# Redesigning a nanobody against a Rieske domain protein

The target was a Rieske domain-containing protein from unclassified Acidimicrobiaceae.

Target sequence: MAIANQQSGPNPSKEWELLCGVSELENMEATRIEIDDLKLSVSKIDESIYVVSDMCTHANYSLSDGPLHAENLTIECWKHGAQFCLSTGAALTLPATRPLDTFPTEVHGENVYIYLPRKGNNE

Starting nanobody, numbered sequentially along the chain: QVQLQESGGGLVQAGGSLRLSCTTSGRLSSTGAVSWFRQAPGEEREFVGAIILDDGSTDYADSVKGRFTISRDNAKNTFYLQMNSLKTEDTAVYYCAAGNTPKKYRGKNMAYWGQGTQVTVSS

Co-folded model of the target and the binder:
Amino acid sequence: MAIANQQSGPNPSKEWELLCGVSELENMEATRIEIDDLKLSVSKIDESIYVVSDMCTHANYSLSDGPLHAENLTIECWKHGAQFCLSTGAALTLPATRPLDTFPTEVHGENVYIYLPRKGNNE
Amino acid sequence: QVQLQESGGGLVQAGGSLRLSCTTSGRLSSTGAVSWFRQAPGEEREFVGAIILDDGSTDYADSVKGRFTISRDNAKNTFYLQMNSLKTEDTAVYYCAAGNTPKKYRGKNMAYWGQGTQVTVSS
């Protein structure tokens, strides 16, 4: 069985970036992180890490300031109670109707990496 | 990737002063912090102080409060730890570290670490 030595972590393309250390994330708590102009909400629920856009699609409030619901895997906007699925971004309750962007992550060693959208492919 | 390099360590007599530098390369998140930690032989690494990159506010461990000061020089991409009134118990390897979340600047699992610089305080 051959072991490829090209990949000692996530894909080294510039779409994968270091997000944070795993220990920077508190269990059952959303954490706000900004990368360039992206505002992200990072949630750690036991061994799983979920990243969504931090801004509620109903109103411009930070989702990281609201509660997580671990049994449903949702994050709730503190202002109007809109809930979103952490894994899909789906708006699950009114007043929100538009989903959040979600971002893949990989954990390698003690670090979390995030996959960001490629630039220039949408023309 | 962010890289950190400490310098300025050395031998100093008790009561004396020393300034450490942490030169950074790469981009740090605006939601992050730069922290100083220290580790004496056989001891756990301990928090010394931090500067929050968003607003420049600082925080210090009780053991160094009033004696140590953190500052930043944006033109040189350098952070300083000014250590005054040094005691023999300040003898340690000093590390600078950076993290991308505002909540975890006291934690030993920050995303980026320097290699450390030795400070020895003689009686």

Every structure and binding effect described here was computed rather than measured.

## Thr101Val and Lys104Ile

Our model suggested that Thr101Val with Lys104Ile hindered recognition of the target. In the starting binder's CDR3 loop, Thr101 hydrogen-bonded to target Glu24 and Lys104 formed a salt bridge with target Glu26. Hydrophobic side chains can do neither, which may explain the loss, though this candidate could not be placed reliably. The starting design remained the baseline.

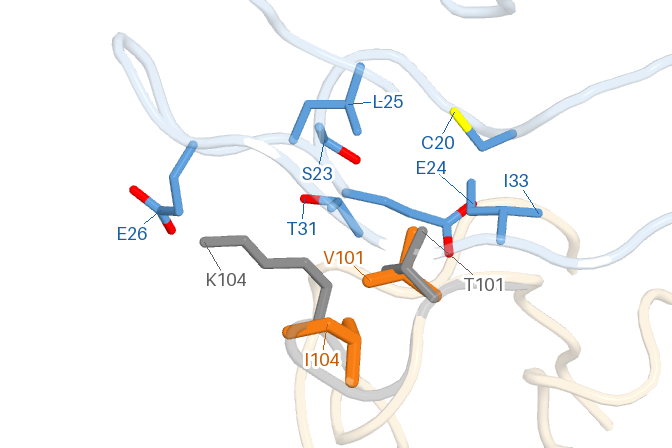
Thr101Val and Lys104Ile near target Glu24 and Glu26, with old side chains in gray, new ones in orange and target residues in blue. In every panel, a dashed line is a polar contact in that particular model; the text counts only contacts that most of the models share.

## Gly99Asn

With Gly99Asn swapped in, the nanobody ended up a far stronger predicted binder. The CDR3 glycine had only grazed target Glu24, whereas asparagine packed against it, perhaps filling a gap. Other contacts shifted too: binder Asn100 gained packing with target Cys20, while binder Tyr112 lost its packing with target Leu18. This candidate became the baseline.

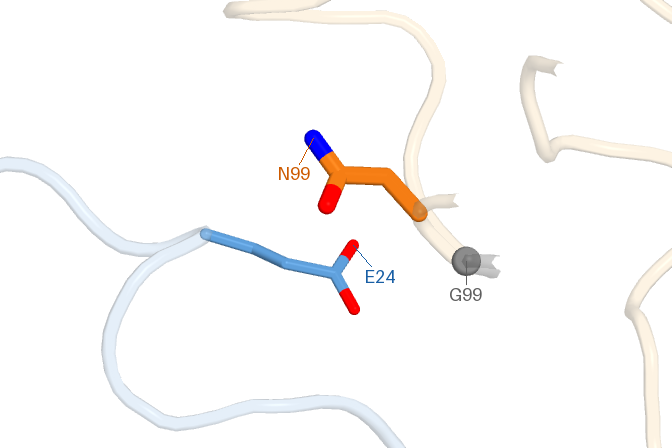
Gly99Asn beside target Glu24.

## Leu28Thr and Ala111Leu

Under Leu28Thr and Ala111Leu, the modelled interface became stronger. In CDR1, Leu28 had lacked a steady partner, but threonine hydrogen-bonded to target Asp36 through both backbone and side chain. In CDR3, Ala111 had rested against target Glu24, while leucine found more suitable, nonpolar company in target Leu18 and Cys20.

The pose shifted, and binder Arg27 gained contacts with target Glu15 and Glu17. Neither change could be credited alone, and both joined Gly99Asn in the new baseline.

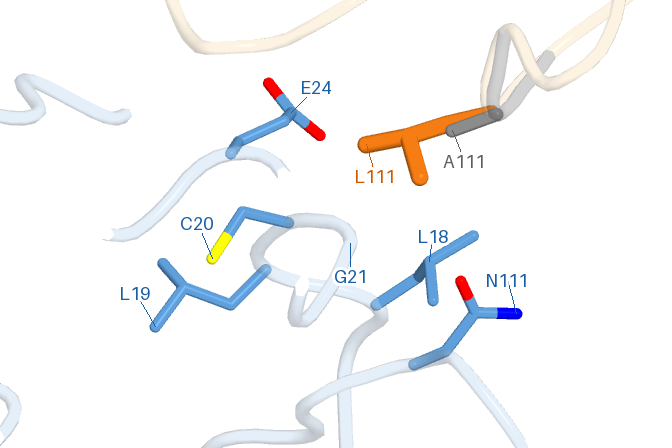
Ala111Leu near target Leu18, Cys20 and Glu24, with the old binder laid onto the new pose.

## Thr31Val and Asn100Tyr

The model indicated that Thr31Val with Asn100Tyr severely hindered recognition. Binder Thr31 had hydrogen-bonded to the backbone of target Glu34, and binder Asn100 to that of target Leu18 and Leu19. Valine lacks a hydroxyl, and tyrosine was probably too bulky to stand in for asparagine. No dependable pose emerged, and either change could have been responsible.

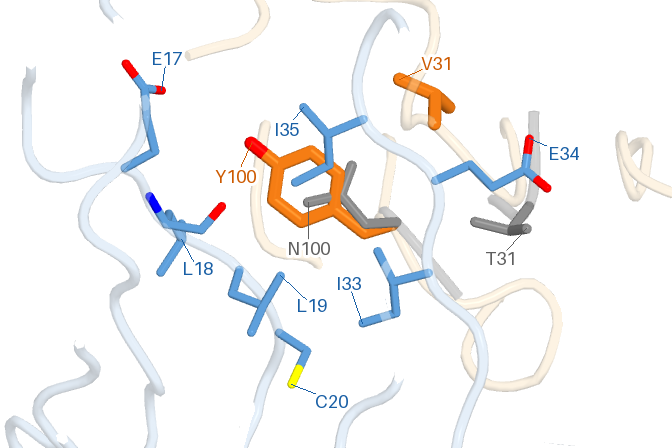
Thr31Val and Asn100Tyr laid onto the baseline pose, near target Leu18, Leu19 and Glu34.

## Gly107Asp

Swapping in Gly107Asp left predicted binding much like the baseline's. Neither residue at this CDR3 position made lasting contact with the target, which probably explains why the added charge mattered so little. The change was not kept.

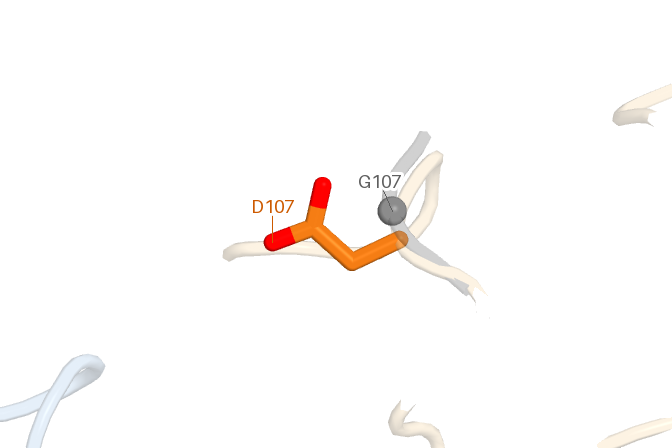
Gly107Asp, with no target residue close enough to draw.

## Thr28Ile and Asn99Ser

Under Thr28Ile and Asn99Ser, the computed interface became far weaker. Isoleucine lost threonine's hydrogen bonds to target Asp36, and serine lost the faint contact that asparagine still had with target Glu24. Binder Gln1 and Arg27 also gave up contacts with target Glu17. The damage appeared to spread beyond the changed residues, though this pair alone could not apportion it.

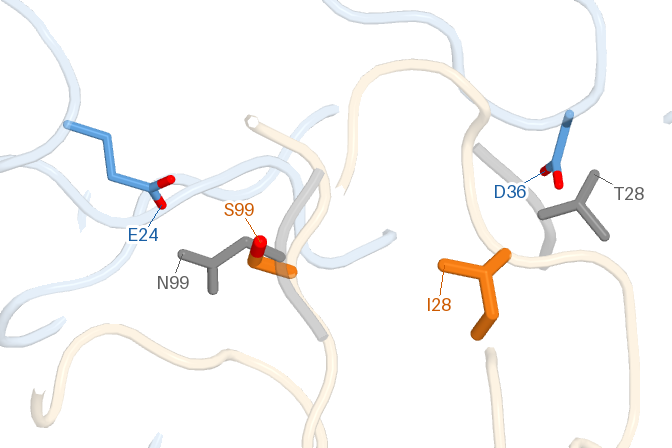
Thr28Ile and Asn99Ser with target Asp36 and Glu24.

## Thr31Val and Tyr112Gly

Our model suggested that Thr31Val with Tyr112Gly greatly impaired recognition. Tyr112, in CDR3, had packed against target Leu18 and hydrogen-bonded to its backbone. Glycine removed that side chain, while valine removed the binder hydroxyl that had reached the backbone of target Glu34. The complex could not be modelled with confidence, and either loss, or both, might have been the cause.

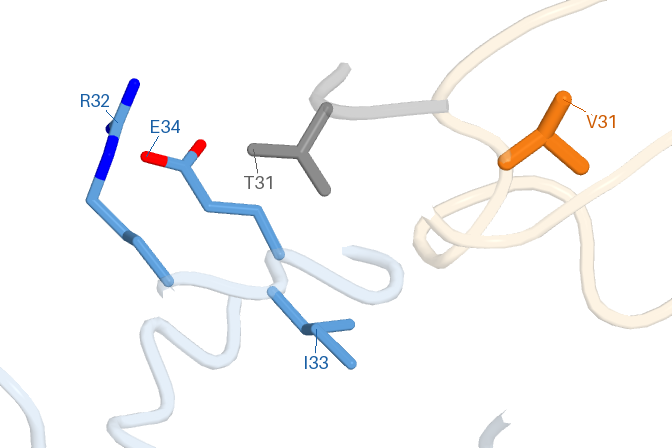
Binder Thr31Val laid onto the baseline pose, beside target Arg32, Ile33 and Glu34.

## Gly26Asp

With Gly26Asp swapped in, the nanobody ended up a weaker predicted binder. The CDR1 glycine had only brushed target Lys119, and aspartate formed a salt bridge with it. However, neighbouring binder Arg27 lost its bridge to target Glu15 and its packing against target Glu17, and binder Gln1 lost its bond to that same Glu17. The new charge pair apparently cost more than it returned.

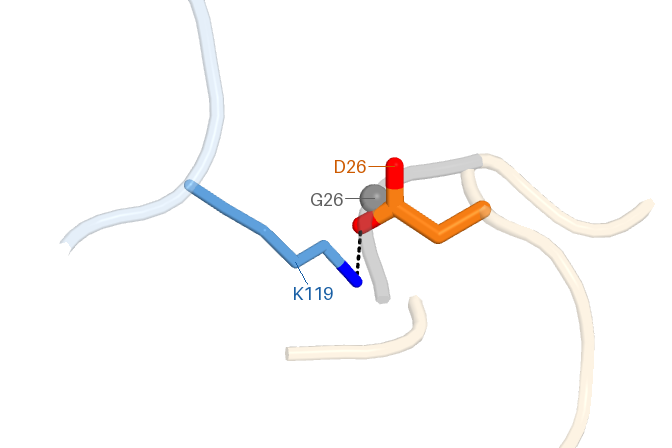
Gly26Asp beside target Lys119.

## Arg27Asp

Under Arg27Asp, the interface was predicted to become much weaker. This CDR1 arginine had formed salt bridges with target Glu15, Glu17 and Asp36, lain against target Ile35 and Leu116, and hydrogen-bonded to the backbone of target Pro117. A short, negative side chain would probably be repelled by that acidic cluster, although there was no trustworthy pose to confirm it.

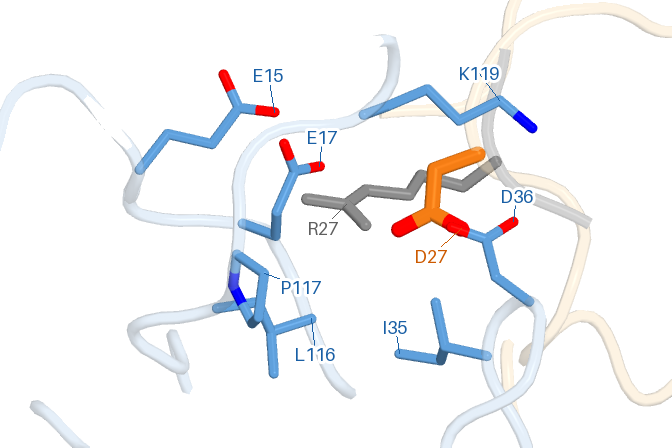
Arg27Asp laid onto the baseline pose, among target Glu15, Glu17, Asp36 and Pro117.

## Lys104Asn

According to the model, Lys104Asn had little effect on recognition. In this baseline, the lysine simply leaned on target Glu24, and asparagine traded that for a hydrogen bond to target Ser23. Salt bridges from binder Arg27 to target Glu15 and from binder Lys103 to target Glu29 also disappeared, suggesting that neither was essential. The baseline kept its lysine.

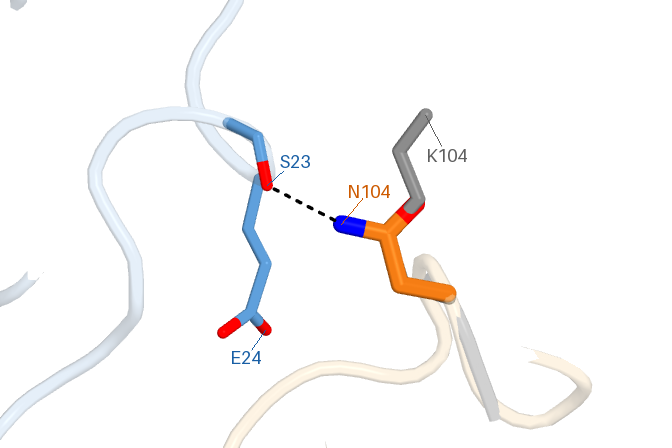
Lys104Asn near target Ser23 and Glu24.

## Thr28Leu and Asn99Gly

Swapping in Thr28Leu and Asn99Gly produced a far weaker binder in the model. Both restored starting residues. Leucine lost the hydrogen bonds to target Asp36, while glycine skimmed target Glu24 much as asparagine had. New backbone bonds from binder Asn100 and Thr101 to target Glu24 did not compensate. Evidently, Ala111Leu by itself could not sustain the earlier gains.

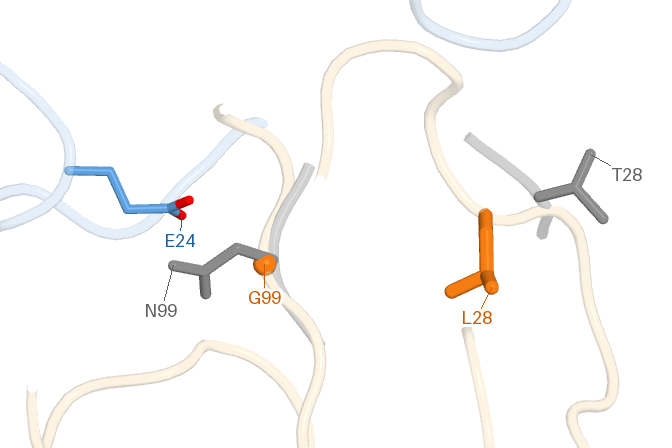
Thr28Leu and Asn99Gly with target Glu24, the old binder laid onto the new pose.

## Ser30Arg

Under Ser30Arg, the predicted interface became neither clearly stronger nor weaker. The CDR1 serine had hydrogen-bonded to target Glu34. Arginine hardly touched that glutamate and formed no salt bridge, despite its complementary charge. The serine's bond therefore looked dispensable, but the change was not adopted.

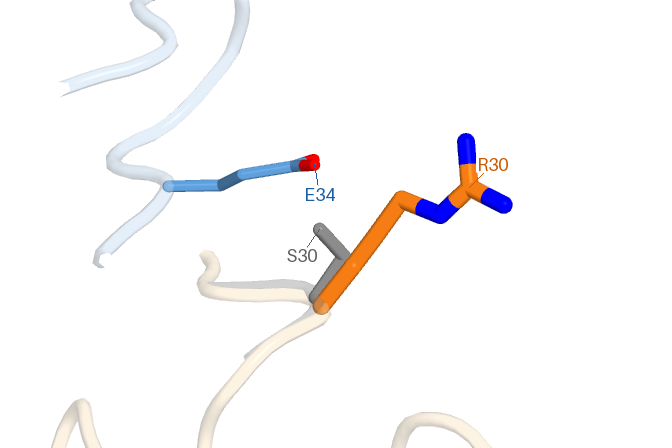
Ser30Arg beside target Glu34.

## Lys103Asn

Our model suggested that Lys103Asn left recognition about the same. At this CDR3 position, asparagine gave up the salt bridge to target Glu29, yet still packed against target Glu24 and hydrogen-bonded to its backbone. Those retained contacts seemed to matter more than the charge. The baseline stayed as it was.

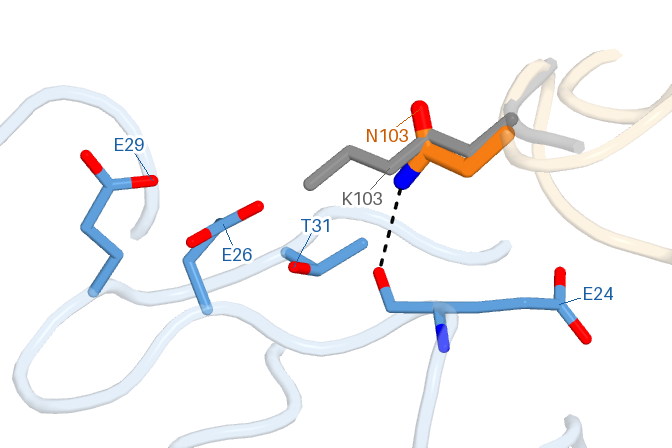
Lys103Asn near target Glu24, Glu26 and Glu29.

## Arg27Gln

With Arg27Gln swapped in, the nanobody was expected to bind more weakly. Glutamine kept none of arginine's network and made only glancing contact with target Asp37. Next door, binder Thr28 lost its backbone bonds to target Asp36. The penalty was smaller than with aspartate, consistent with a neutral residue losing attraction without adding repulsion.

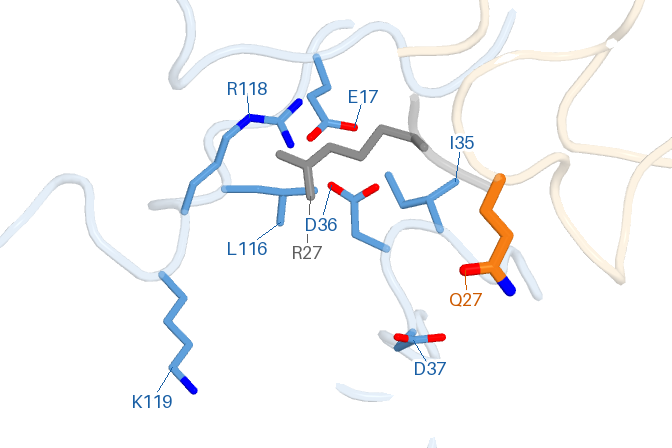
Arg27Gln near target Glu17, Asp36 and Asp37.

## Lys103Leu

Under Lys103Leu, the modelled interface became far weaker, and no convincing pose was found. Unlike lysine or asparagine, a leucine side chain cannot donate a hydrogen bond to the backbone of target Glu24. Since neutral asparagine had been tolerated, the likelier problem was a greasy, branched group in a polar site, rather than the missing charge.

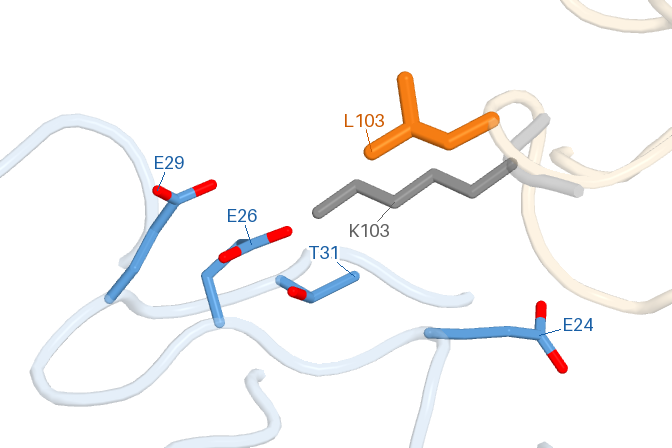
Lys103Leu laid onto the baseline pose, near target Glu24, Glu26 and Glu29.

## Thr101Lys

The model indicated that Thr101Lys sharply hindered recognition. Threonine had hydrogen-bonded to target Glu24 and nestled against target Ile33. Lysine instead lay against target Glu24 and Thr31 without forming a salt bridge, and binder Lys103 and Lys104 both lost contacts. The long side chain probably disturbed the loop's fit, however attractive its charge looked.

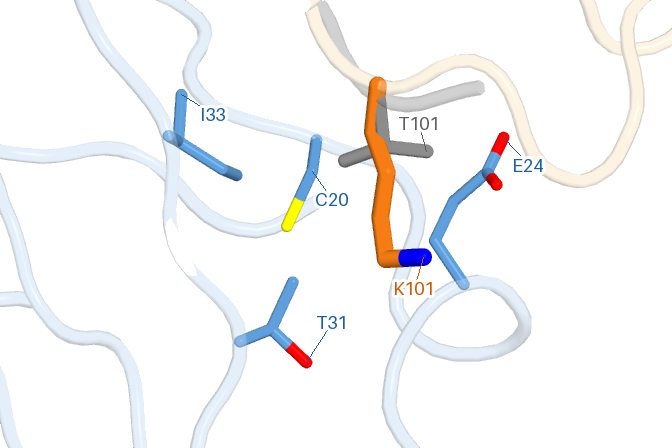
Thr101Lys among target Cys20, Glu24, Thr31 and Ile33.

## Thr28Ile

Swapping in Thr28Ile alone gave a weaker predicted binder. Isoleucine is branched like threonine but has no hydroxyl, and all of this position's hydrogen bonds to target Asp36 vanished. Binder Gln1 and Arg27 again lost contacts with target Glu17. The drop was smaller than when Asn99Ser accompanied it, implying that binder Asn99 also contributed, for reasons its slight contact did not explain.

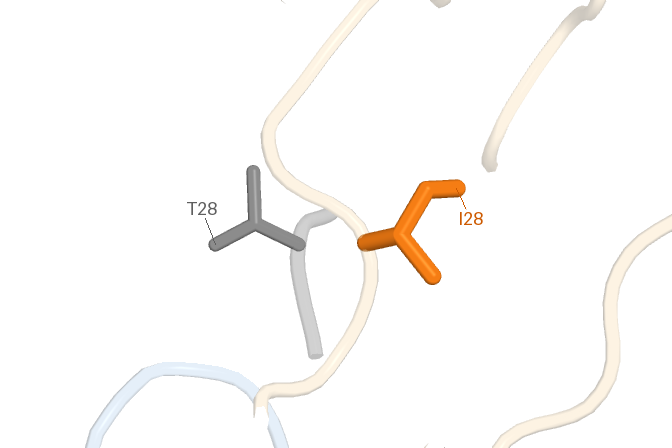
Thr28Ile with the old binder laid onto the new pose and no target residue close enough to draw.

## The final design

The best design carried Leu28Thr, Gly99Asn and Ala111Leu. It was predicted to bind far better than the starting nanobody, with a confidently modelled interface.

Final sequence: QVQLQESGGGLVQAGGSLRLSCTTSGRTSSTGAVSWFRQAPGEEREFVGAIILDDGSTDYADSVKGRFTISRDNAKNTFYLQMNSLKTEDTAVYYCAANNTPKKYRGKNMLYWGQGTQVTVSS

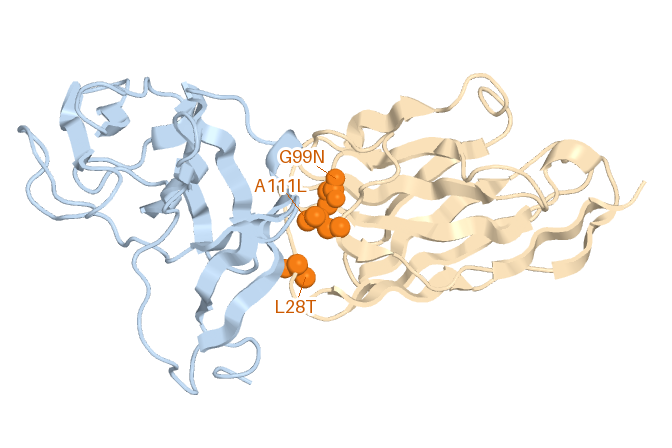
The final complex, with the target in pale blue, the binder in pale orange and side chains that differ from the start as orange spheres.

## What this target wants from a binder

In CDR1, the predictions favored arginine at binder position 27, long and positive enough to engage target Glu15, Glu17 and Asp36. Beside it, they favored threonine at 28, hydrogen-bonding to target Asp36.

In CDR3, they favored asparagine at 99, a compact threonine at 101, and a hydrogen-bond donor such as lysine or asparagine at 103, all around target Glu24. Binder Leu111 and Tyr112 covered the nonpolar patch around target Leu18, while binder Thr31 and Asn100 bonded to the backbone of target strands. These four looked worth keeping, although each was changed only as part of a pair. Binder positions 30, 104 and 107 each tolerated the one polar or charged replacement tried alone.

The predictions argued against acidic residues at binder positions 26 and 27, losing the charge at 27, hydrophobic side chains at 28 and 103, and a long lysine at 101. Although the site was acidic, extra positive charge brought no predicted gain where it was tried. The favored side chains had the reach and hydrogen-bonding groups to meet a specific partner without unsettling their neighbours.